# Mutating a nanobody against a viral ACBP domain protein

The target is an ACBP domain protein from an unclassified virus.

Target sequence: MSSHTDLEIQTTFQRWVDYVKSVIHVKNDDYVIERDVLLDIYANYKQATEGDAPTKAPPVWDPKGRIKHNAWANLRGKSTRQAMLDYIYVVSEAYADGTKALAT

Starting nanobody, numbered sequentially along the chain: QVKLQESGGGLVQPGGSLRLSCASSVPISSLNAMGWYRQAPGKQRELVAGIVIKGSTLYADSVKGRFTISRDDAKNTVFLQMNSLTTEDTAVYYCNALRRAGRRVYQYWGQGTQVTVSS

Co-folded model of the target and the binder:
Amino acid sequence: MSSHTDLEIQTTFQRWVDYVKSVIHVKNDDYVIERDVLLDIYANYKQATEGDAPTKAPPVWDPKGRIKHNAWANLRGKSTRQAMLDYIYVVSEAYADGTKALAT
Amino acid sequence: QVKLQESGGGLVQPGGSLRLSCASSVPISSLNAMGWYRQAPGKQRELVAGIVIKGSTLYADSVKGRFTISRDDAKNTVFLQMNSLTTEDTAVYYCNALRRAGRRVYQYWGQGTQVTVSS
Repeated sequence: MSSHTDLEIQTTFQRWVDYVKSVIHVKNDDYVIERDVLLDIYANYKQATEGDAPTKAPPVWDPKGRIKHNAWANLRGKSTRQAMLDYIYVVSEAYADGTKALAT
Repeated sequence: QVKLQESGGGLVQPGGSLRLSCASSVPISSLNAMGWYRQAPGKQRELVAGIVIKGSTLYADSVKGRFTISRDDAKNTVFLQMNSLTTEDTAVYYCNALRRAGRRVYQYWGQGTQVTVSS
């Protein structure tokens, strides 16, 4: 994005985050994003908003928590800006209905 | 099932150029997006460039102005032209595709191609 600045990237990221939050509970059983795509979205969101994953993983009796933690932890060292870019790329296609909503 | 095959990697001098290709087993017009990621030794995989089939291109800041993503629908191929390479560009480059079928979204990866920038 040769025409984007840090502010434009951050603004685009936040608008997509807000859009996803506004529609996340609208999904039904027939609208399924593949798990590896969802984990990419989650992990880049966490890396962009919270930085590197904490070293203490969730307990072994929480397998969903460990899968999400591991996906996030795999991004250790990824910069905030890079995590925002990676998030925007995947989310804009996974939640493509938001492309028109964010065109303003 | 979408199959992606990268080619064009290799050894190149600093300041040199390479052109990566990613051939798709399906028409690229049937995909929602294609892109290039890279993973350097000891680092996480990161998006380098993306092309939304019905939209625009996206570049990581570290490569903009030097790299260009493009597509050739007749060849079912997406390209990454890499100019002004530095040792920091040394990585395995992976082709990625996103496909939406109805409400389902799928992600596909190639096997990767090595790019080494070294004197």

All structures and binding outcomes here are predictions from modeled complexes, not measurements.

## The CDR3 loop

The binder with asparagine 96 to arginine and arginine 100 to serine, both in CDR3, is predicted to underperform the parent sequence. The pair moves a positive charge toward the base of the loop. Neither parent nor mutant has a reliably modeled position on the target, so contacts cannot explain the decline.

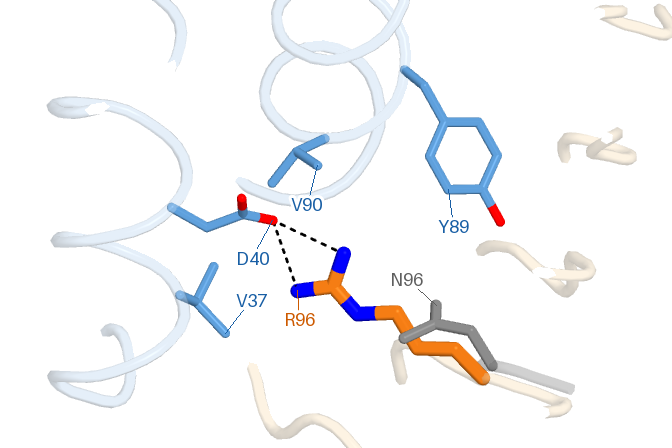
Asparagine 96 to arginine with the target's Val37, Asp40, Tyr89 and Val90, showing the old side chain in gray, the new one in orange and target residues in blue. In every panel, a dashed line is a polar contact in that particular model; the text counts only contacts that most of the models share.

Introducing arginine 103 to tyrosine together with tyrosine 106 to asparagine is expected to lower binding. The loop loses a charge and gains an aromatic ring at one site, while giving up a ring at the other. The pose remains uncertain, and either mutation could be responsible.

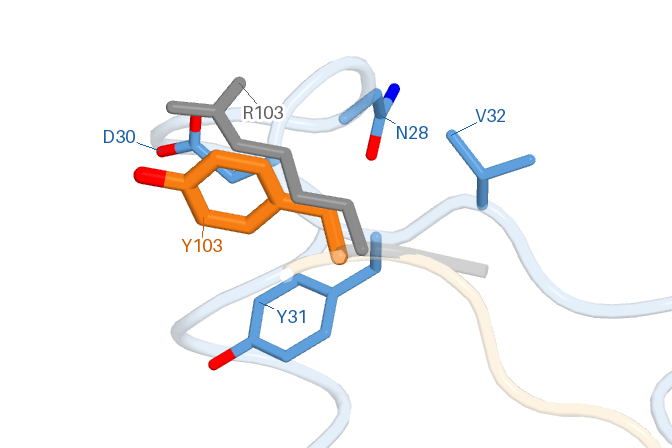
Arginine 103 to tyrosine, with the target's Asn28, Asp30, Tyr31 and Val32.

Modeling places arginine 103 to lysine roughly level with the parent sequence, which stays in place. Both side chains are long and positive, so a similar result is chemically reasonable, though there are no dependable contacts to compare.

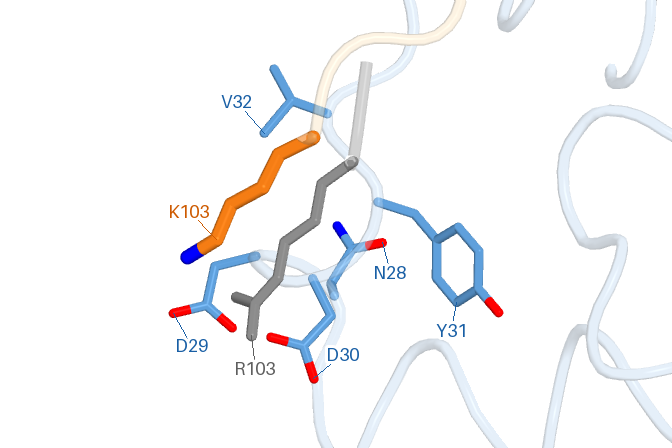
Arginine 103 to lysine, with target residues Asn28 through Val32.

For arginine 103 to glutamate, predicted affinity declines from the parent sequence. This mutation reverses the charge that lysine preserves. An acid may be unwelcome against a target with many acidic residues, but that is a guess while the binding position is unresolved.

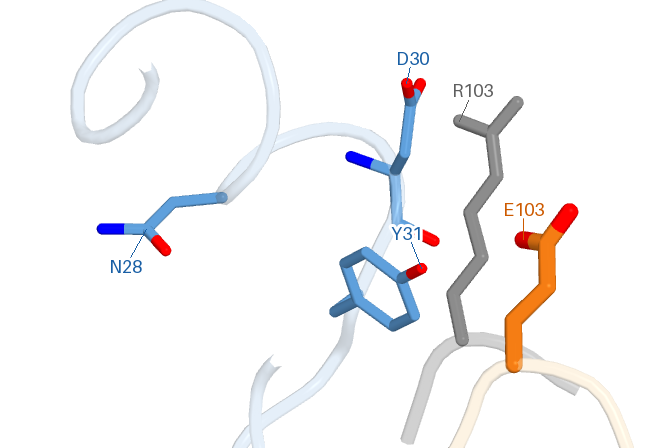
Arginine 103 to glutamate, with the target's Asn28, Asp30 and Tyr31.

## The CDR2 loop

The tyrosine 59 to asparagine mutant shows reduced binding in the prediction. A large aromatic side chain in CDR2 becomes a small amide, and the models again offer no trustworthy interface to explain the result. The starting design is still the parent.

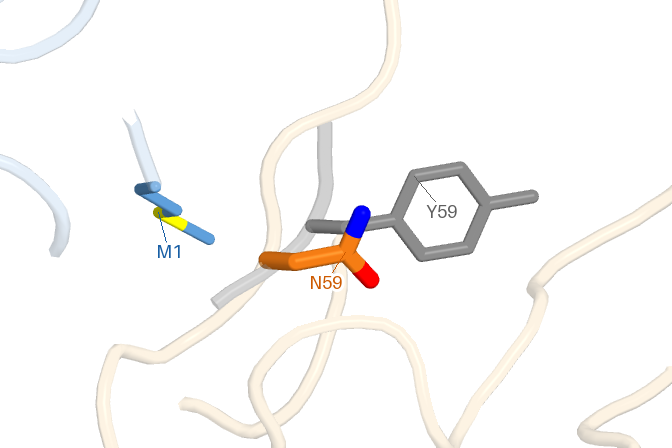
Tyrosine 59 to asparagine, with the target's Met1.

The binder with valine 52 to asparagine and serine 56 to valine is predicted to outbind the parent sequence by a wide margin. Where the parent has no clear pose, this mutant has one. Yet the binder's Asn52 only grazes the target's Glu93, and its Val56 makes no consistent contact, so direct interactions do not account for the gain. The pair may instead change the shape CDR2 prefers. Both mutations carry forward as the new parent.

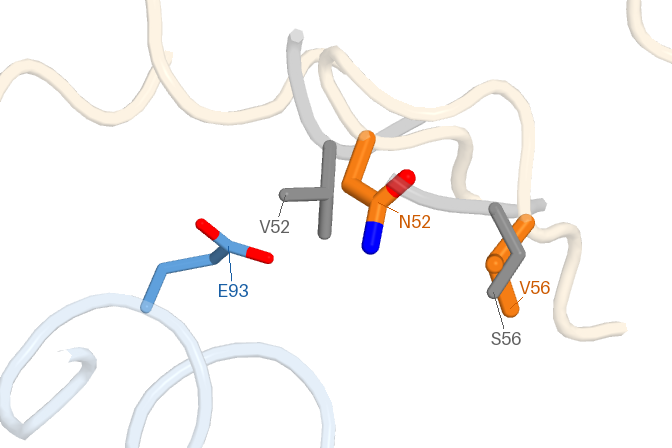
Valine 52 to asparagine and serine 56 to valine, with the target's Glu93.

## CDR1, CDR3 and the target's Tyr89 helix

Introducing alanine 33 to aspartate, in CDR1, is expected to lower binding sharply. The binder's Ala33 rests against Tyr89 and Glu93, one turn apart on a target helix, and the mutant has no reliable pose. Aspartate probably fits badly because it puts a negative charge beside a glutamate and must shed water to lie against the ring.

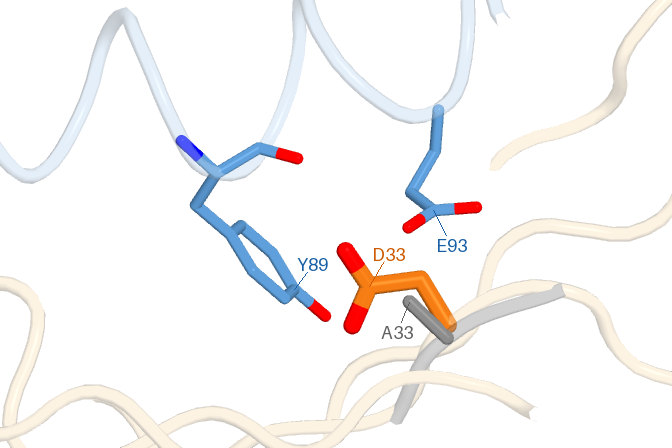
Alanine 33 to aspartate, laid onto the parent's pose, with the target's Tyr89 and Glu93.

The calculation puts leucine 98 to histidine with arginine 104 to tyrosine far below the parent sequence. In the parent's CDR3, Leu98 packs against the target's Tyr89 and Glu93, while Arg104 forms a salt bridge with the target's Glu34. The mutant cannot be placed with confidence. A more polar residue at 98, the missing charge at 104, or both could be the cause.

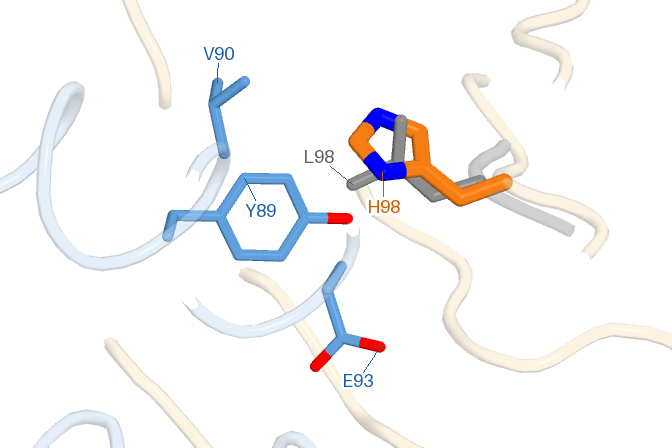
Leucine 98 to histidine, with the target's Tyr89, Val90 and Glu93.

With methionine 34 to phenylalanine and leucine 98 to threonine, predicted affinity falls steeply from the parent sequence. The binder's Met34, in CDR1, only brushes the target's Tyr89, whereas Leu98 lies against it. The mutant has no dependable pose. Threonine may be too short and polar to replace leucine, or the rigid phenylalanine may disturb CDR1.

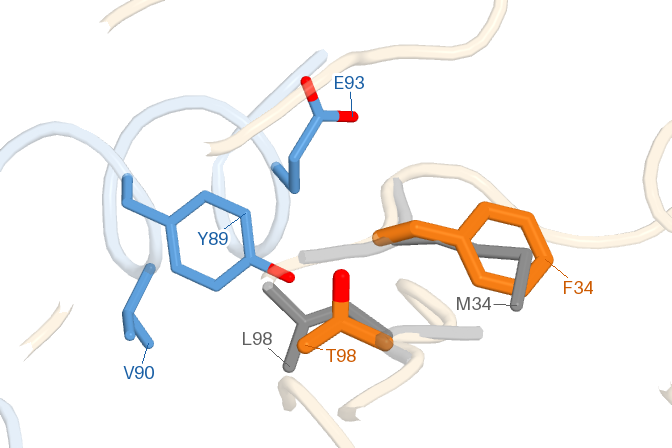
Methionine 34 to phenylalanine and leucine 98 to threonine, laid onto the parent's pose, with the target's Tyr89, Val90 and Glu93.

The mutant combining methionine 34 to proline and leucine 98 to isoleucine shows greatly reduced binding in the model. Its pose is uncertain too. Isoleucine keeps leucine's hydrophobicity but branches closer to the backbone, which could spoil the fit against the target's Tyr89 and Glu93. Proline could equally distort CDR1, so this mutant does not show whether isoleucine alone is tolerated.

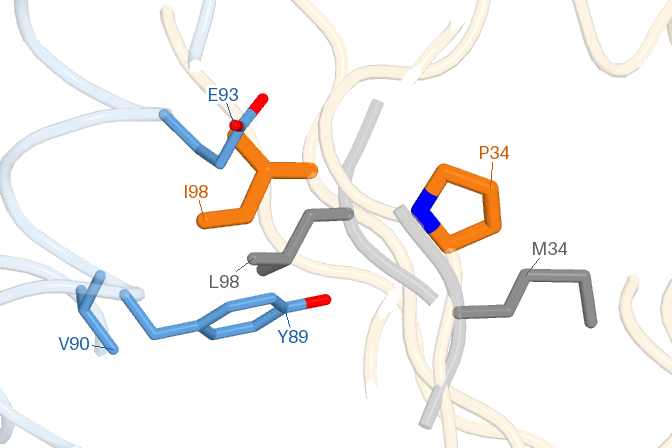
Methionine 34 to proline and leucine 98 to isoleucine, with the target's Tyr89, Val90 and Glu93.

## CDR3 and the target's loops

The binder with arginine 100 to lysine and arginine 103 to glycine is predicted to outbind the parent sequence. The binder's Arg100 leans on the target's Ala96, and lysine instead makes a hydrogen bond to that residue's backbone. At 103, arginine's packing against the target's Val32 shrinks to a glancing contact with glycine. The new bond may help, as may glycine's freedom to bend the loop, but their effects cannot be separated. Both join the parent.

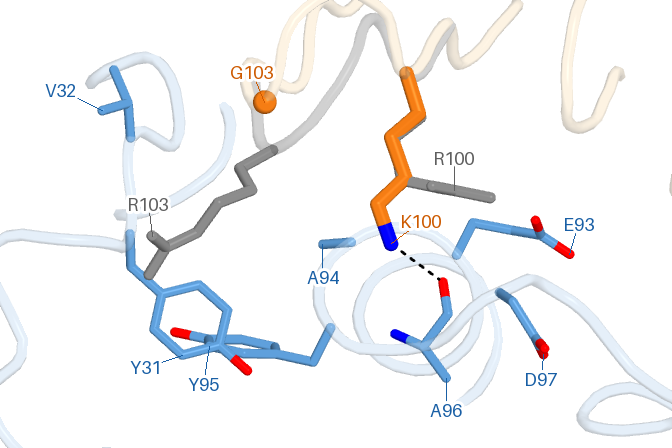
Arginine 100 to lysine and arginine 103 to glycine, with the target's Tyr31, Val32 and Glu93 through Asp97.

Introducing leucine 98 to proline is expected to weaken binding greatly. Leucine's packing against the target's Tyr89 and Glu93 gives way to an unresolved pose, and this time no second mutation shares the responsibility. Proline both shortens the side chain and constrains the backbone. Taken with the histidine, threonine and isoleucine mutants, this suggests that leucine's particular shape suits the site.

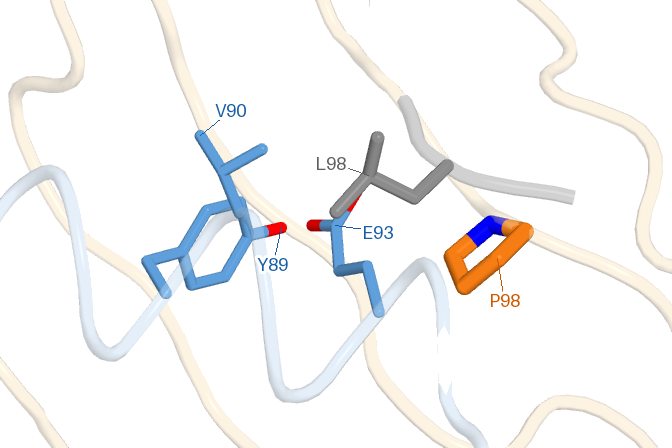
Leucine 98 to proline, with the target's Tyr89, Val90 and Glu93.

The prediction places tyrosine 106 to threonine above the parent sequence. Old and new side chains both pack against the target's Glu34, so the contacts do not explain the gain. Threonine favors an extended backbone, which could suit this stretch of CDR3. Asparagine, tried here earlier in a pair that fared worse, lacks that preference. Thr106 is carried forward.

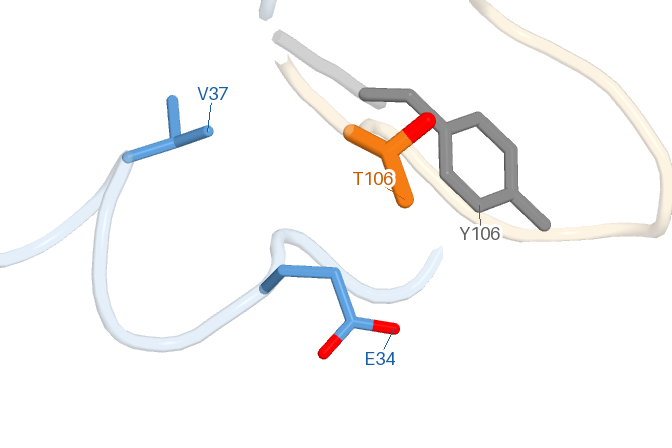
Tyrosine 106 to threonine, with the target's Glu34 and Val37.

For alanine 101 to proline with arginine 104 to tyrosine, computed affinity drops far below the parent sequence. The binder's Ala101 just reaches the target's Tyr31, and proline keeps no stable contact. Tyr104 packs against the target's Val32 and Glu34 but cannot replace arginine's salt bridge to Glu34.

The losses spread along the loop. The binder's Lys100 lets go of the target's Tyr31 and Ala96, and Gly103 loses a backbone hydrogen bond that it makes with the target's Val32 in the current parent. Proline may reshape CDR3, or the salt bridge may be needed to anchor it.

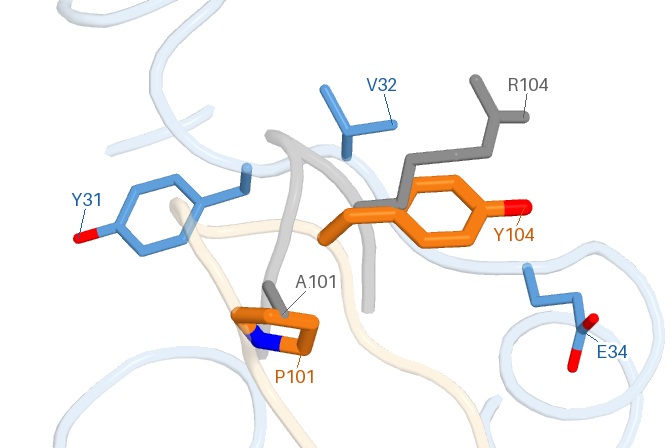
Alanine 101 to proline and arginine 104 to tyrosine, with the target's Tyr31, Val32 and Glu34.

## Around Tyr89 and the Asp36 helix

The mutant with glycine 35 to isoleucine and glutamine 107 to arginine shows much weaker predicted binding. In the parent, Gly35 of CDR1 uses its backbone to hydrogen bond with the target's Tyr89. Gln107 of CDR3 hydrogen bonds to the target's Asp36 and Asp40 and packs against Val37. The mutant has no reliable pose. Isoleucine may crowd the tyrosine, and arginine, although its charge complements aspartate, may be too long for glutamine's place.

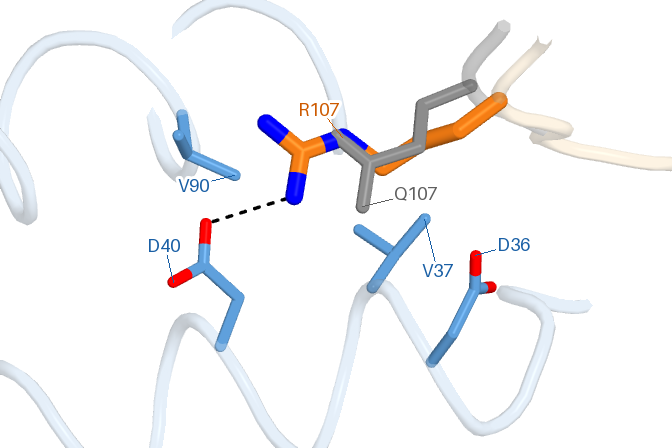
Glutamine 107 to arginine, with the target's Asp36, Val37, Asp40 and Val90.

The binder with glycine 35 to alanine and valine 105 to alanine is predicted to roughly match the parent sequence. Ala35 packs against the target's Tyr89 in place of glycine's hydrogen bond. In CDR3, Ala105 loses valine's contact with the target's Ala94, but keeps the packing on Tyr31 and Ile33 and the backbone hydrogen bonds to Val32 and Glu34.

Elsewhere, the binder's Tyr37 and Leu98 lose their packing on Tyr89, Leu98 picks up Ala94, and Lys100 leaves Tyr31. The interface appears to absorb these small substitutions by shifting, perhaps helped by the preserved backbone pairing. Neither mutation is kept.

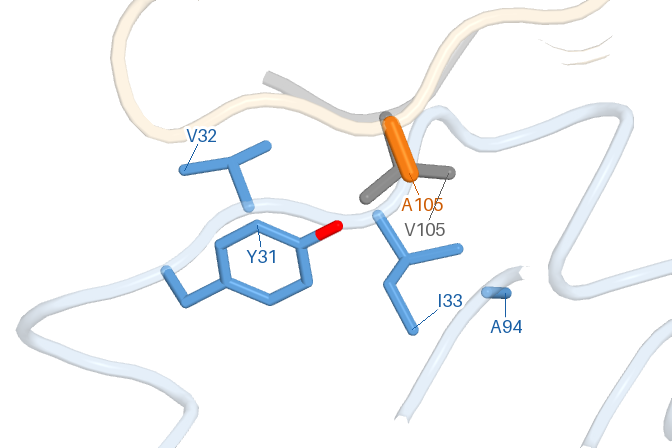
Valine 105 to alanine, with the target's Tyr31, Val32, Ile33 and Ala94.

Introducing threonine 57 to valine and leucine 58 to aspartate, in CDR2, is expected to cut binding severely. The binder's Thr57 makes only marginal contact with the target's Leu102, while Leu58 nestles against Leu85, Tyr89 and Leu102. The mutant's pose is unresolved. Burying a charge in that hydrophobic patch is the likelier cause, though the valine is not tested alone.

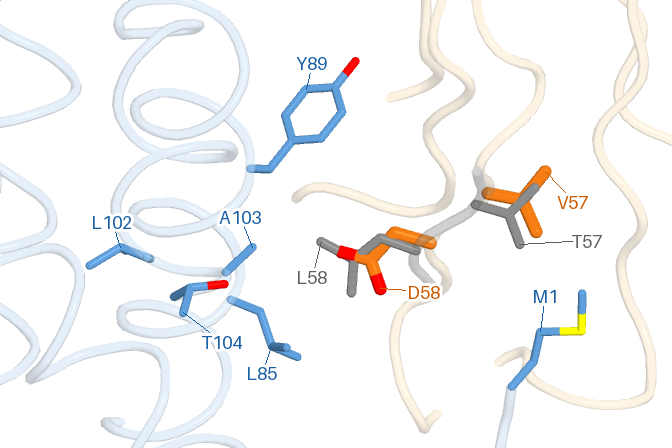
Threonine 57 to valine and leucine 58 to aspartate, with the target's Met1, Leu85, Tyr89 and Leu102 through Thr104.

## What this target wants from a binder

The best design carries valine 52 to asparagine, serine 56 to valine, arginine 100 to lysine, arginine 103 to glycine and tyrosine 106 to threonine. It is predicted to bind far better than the start, with a confidently modeled interface.

Final sequence: QVKLQESGGGLVQPGGSLRLSCASSVPISSLNAMGWYRQAPGKQRELVAGINIKGVTLYADSVKGRFTISRDDAKNTVFLQMNSLTTEDTAVYYCNALRKAGGRVTQYWGQGTQVTVSS

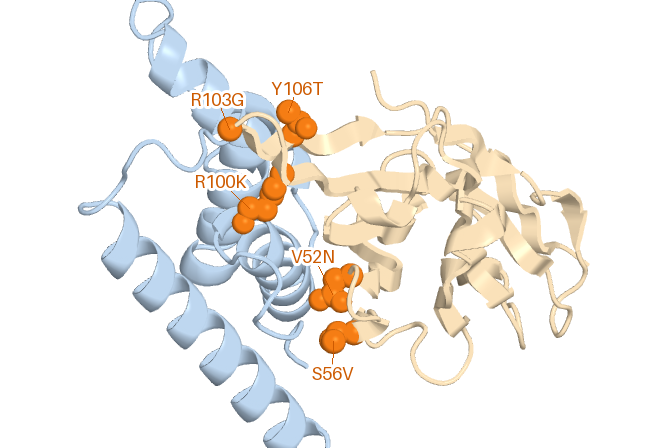
The final complex, with the target in pale blue, the binder in pale orange and side chains that differ from the start as orange spheres.

The predictions favor a close, largely nonpolar fit around the target's Tyr89. That means small binder residues at 33 and 35, leucines at 58 and 98, and packing from the framework's Tyr37 and Leu47. They also favor Asn52 and Val56 as a pair, with Val56 reaching the target's Leu102 in the final model. Untested framework contacts extend the interface, including a salt bridge from the binder's Asp61 to the target's Arg81.

In CDR3, the models favor backbone pairing of Gly103 and Val105 with the target's Val32 to Glu34 stretch. Position 105 takes a small hydrophobic side chain, and threonine is preferred to tyrosine at 106. Polar side chains secure the rest: Lys100 to the target's Ala96 backbone, Arg104 to its Glu34, and Gln107 to its Asp36 and Asp40.

The clearest things to avoid, by these predictions, are an acid at binder position 33 or 103 and proline at 98. Paired mutations also argue, less directly, against a charge at 58, bulk at 35, other replacements for Leu98, and giving up Met34, Arg104 or Gln107.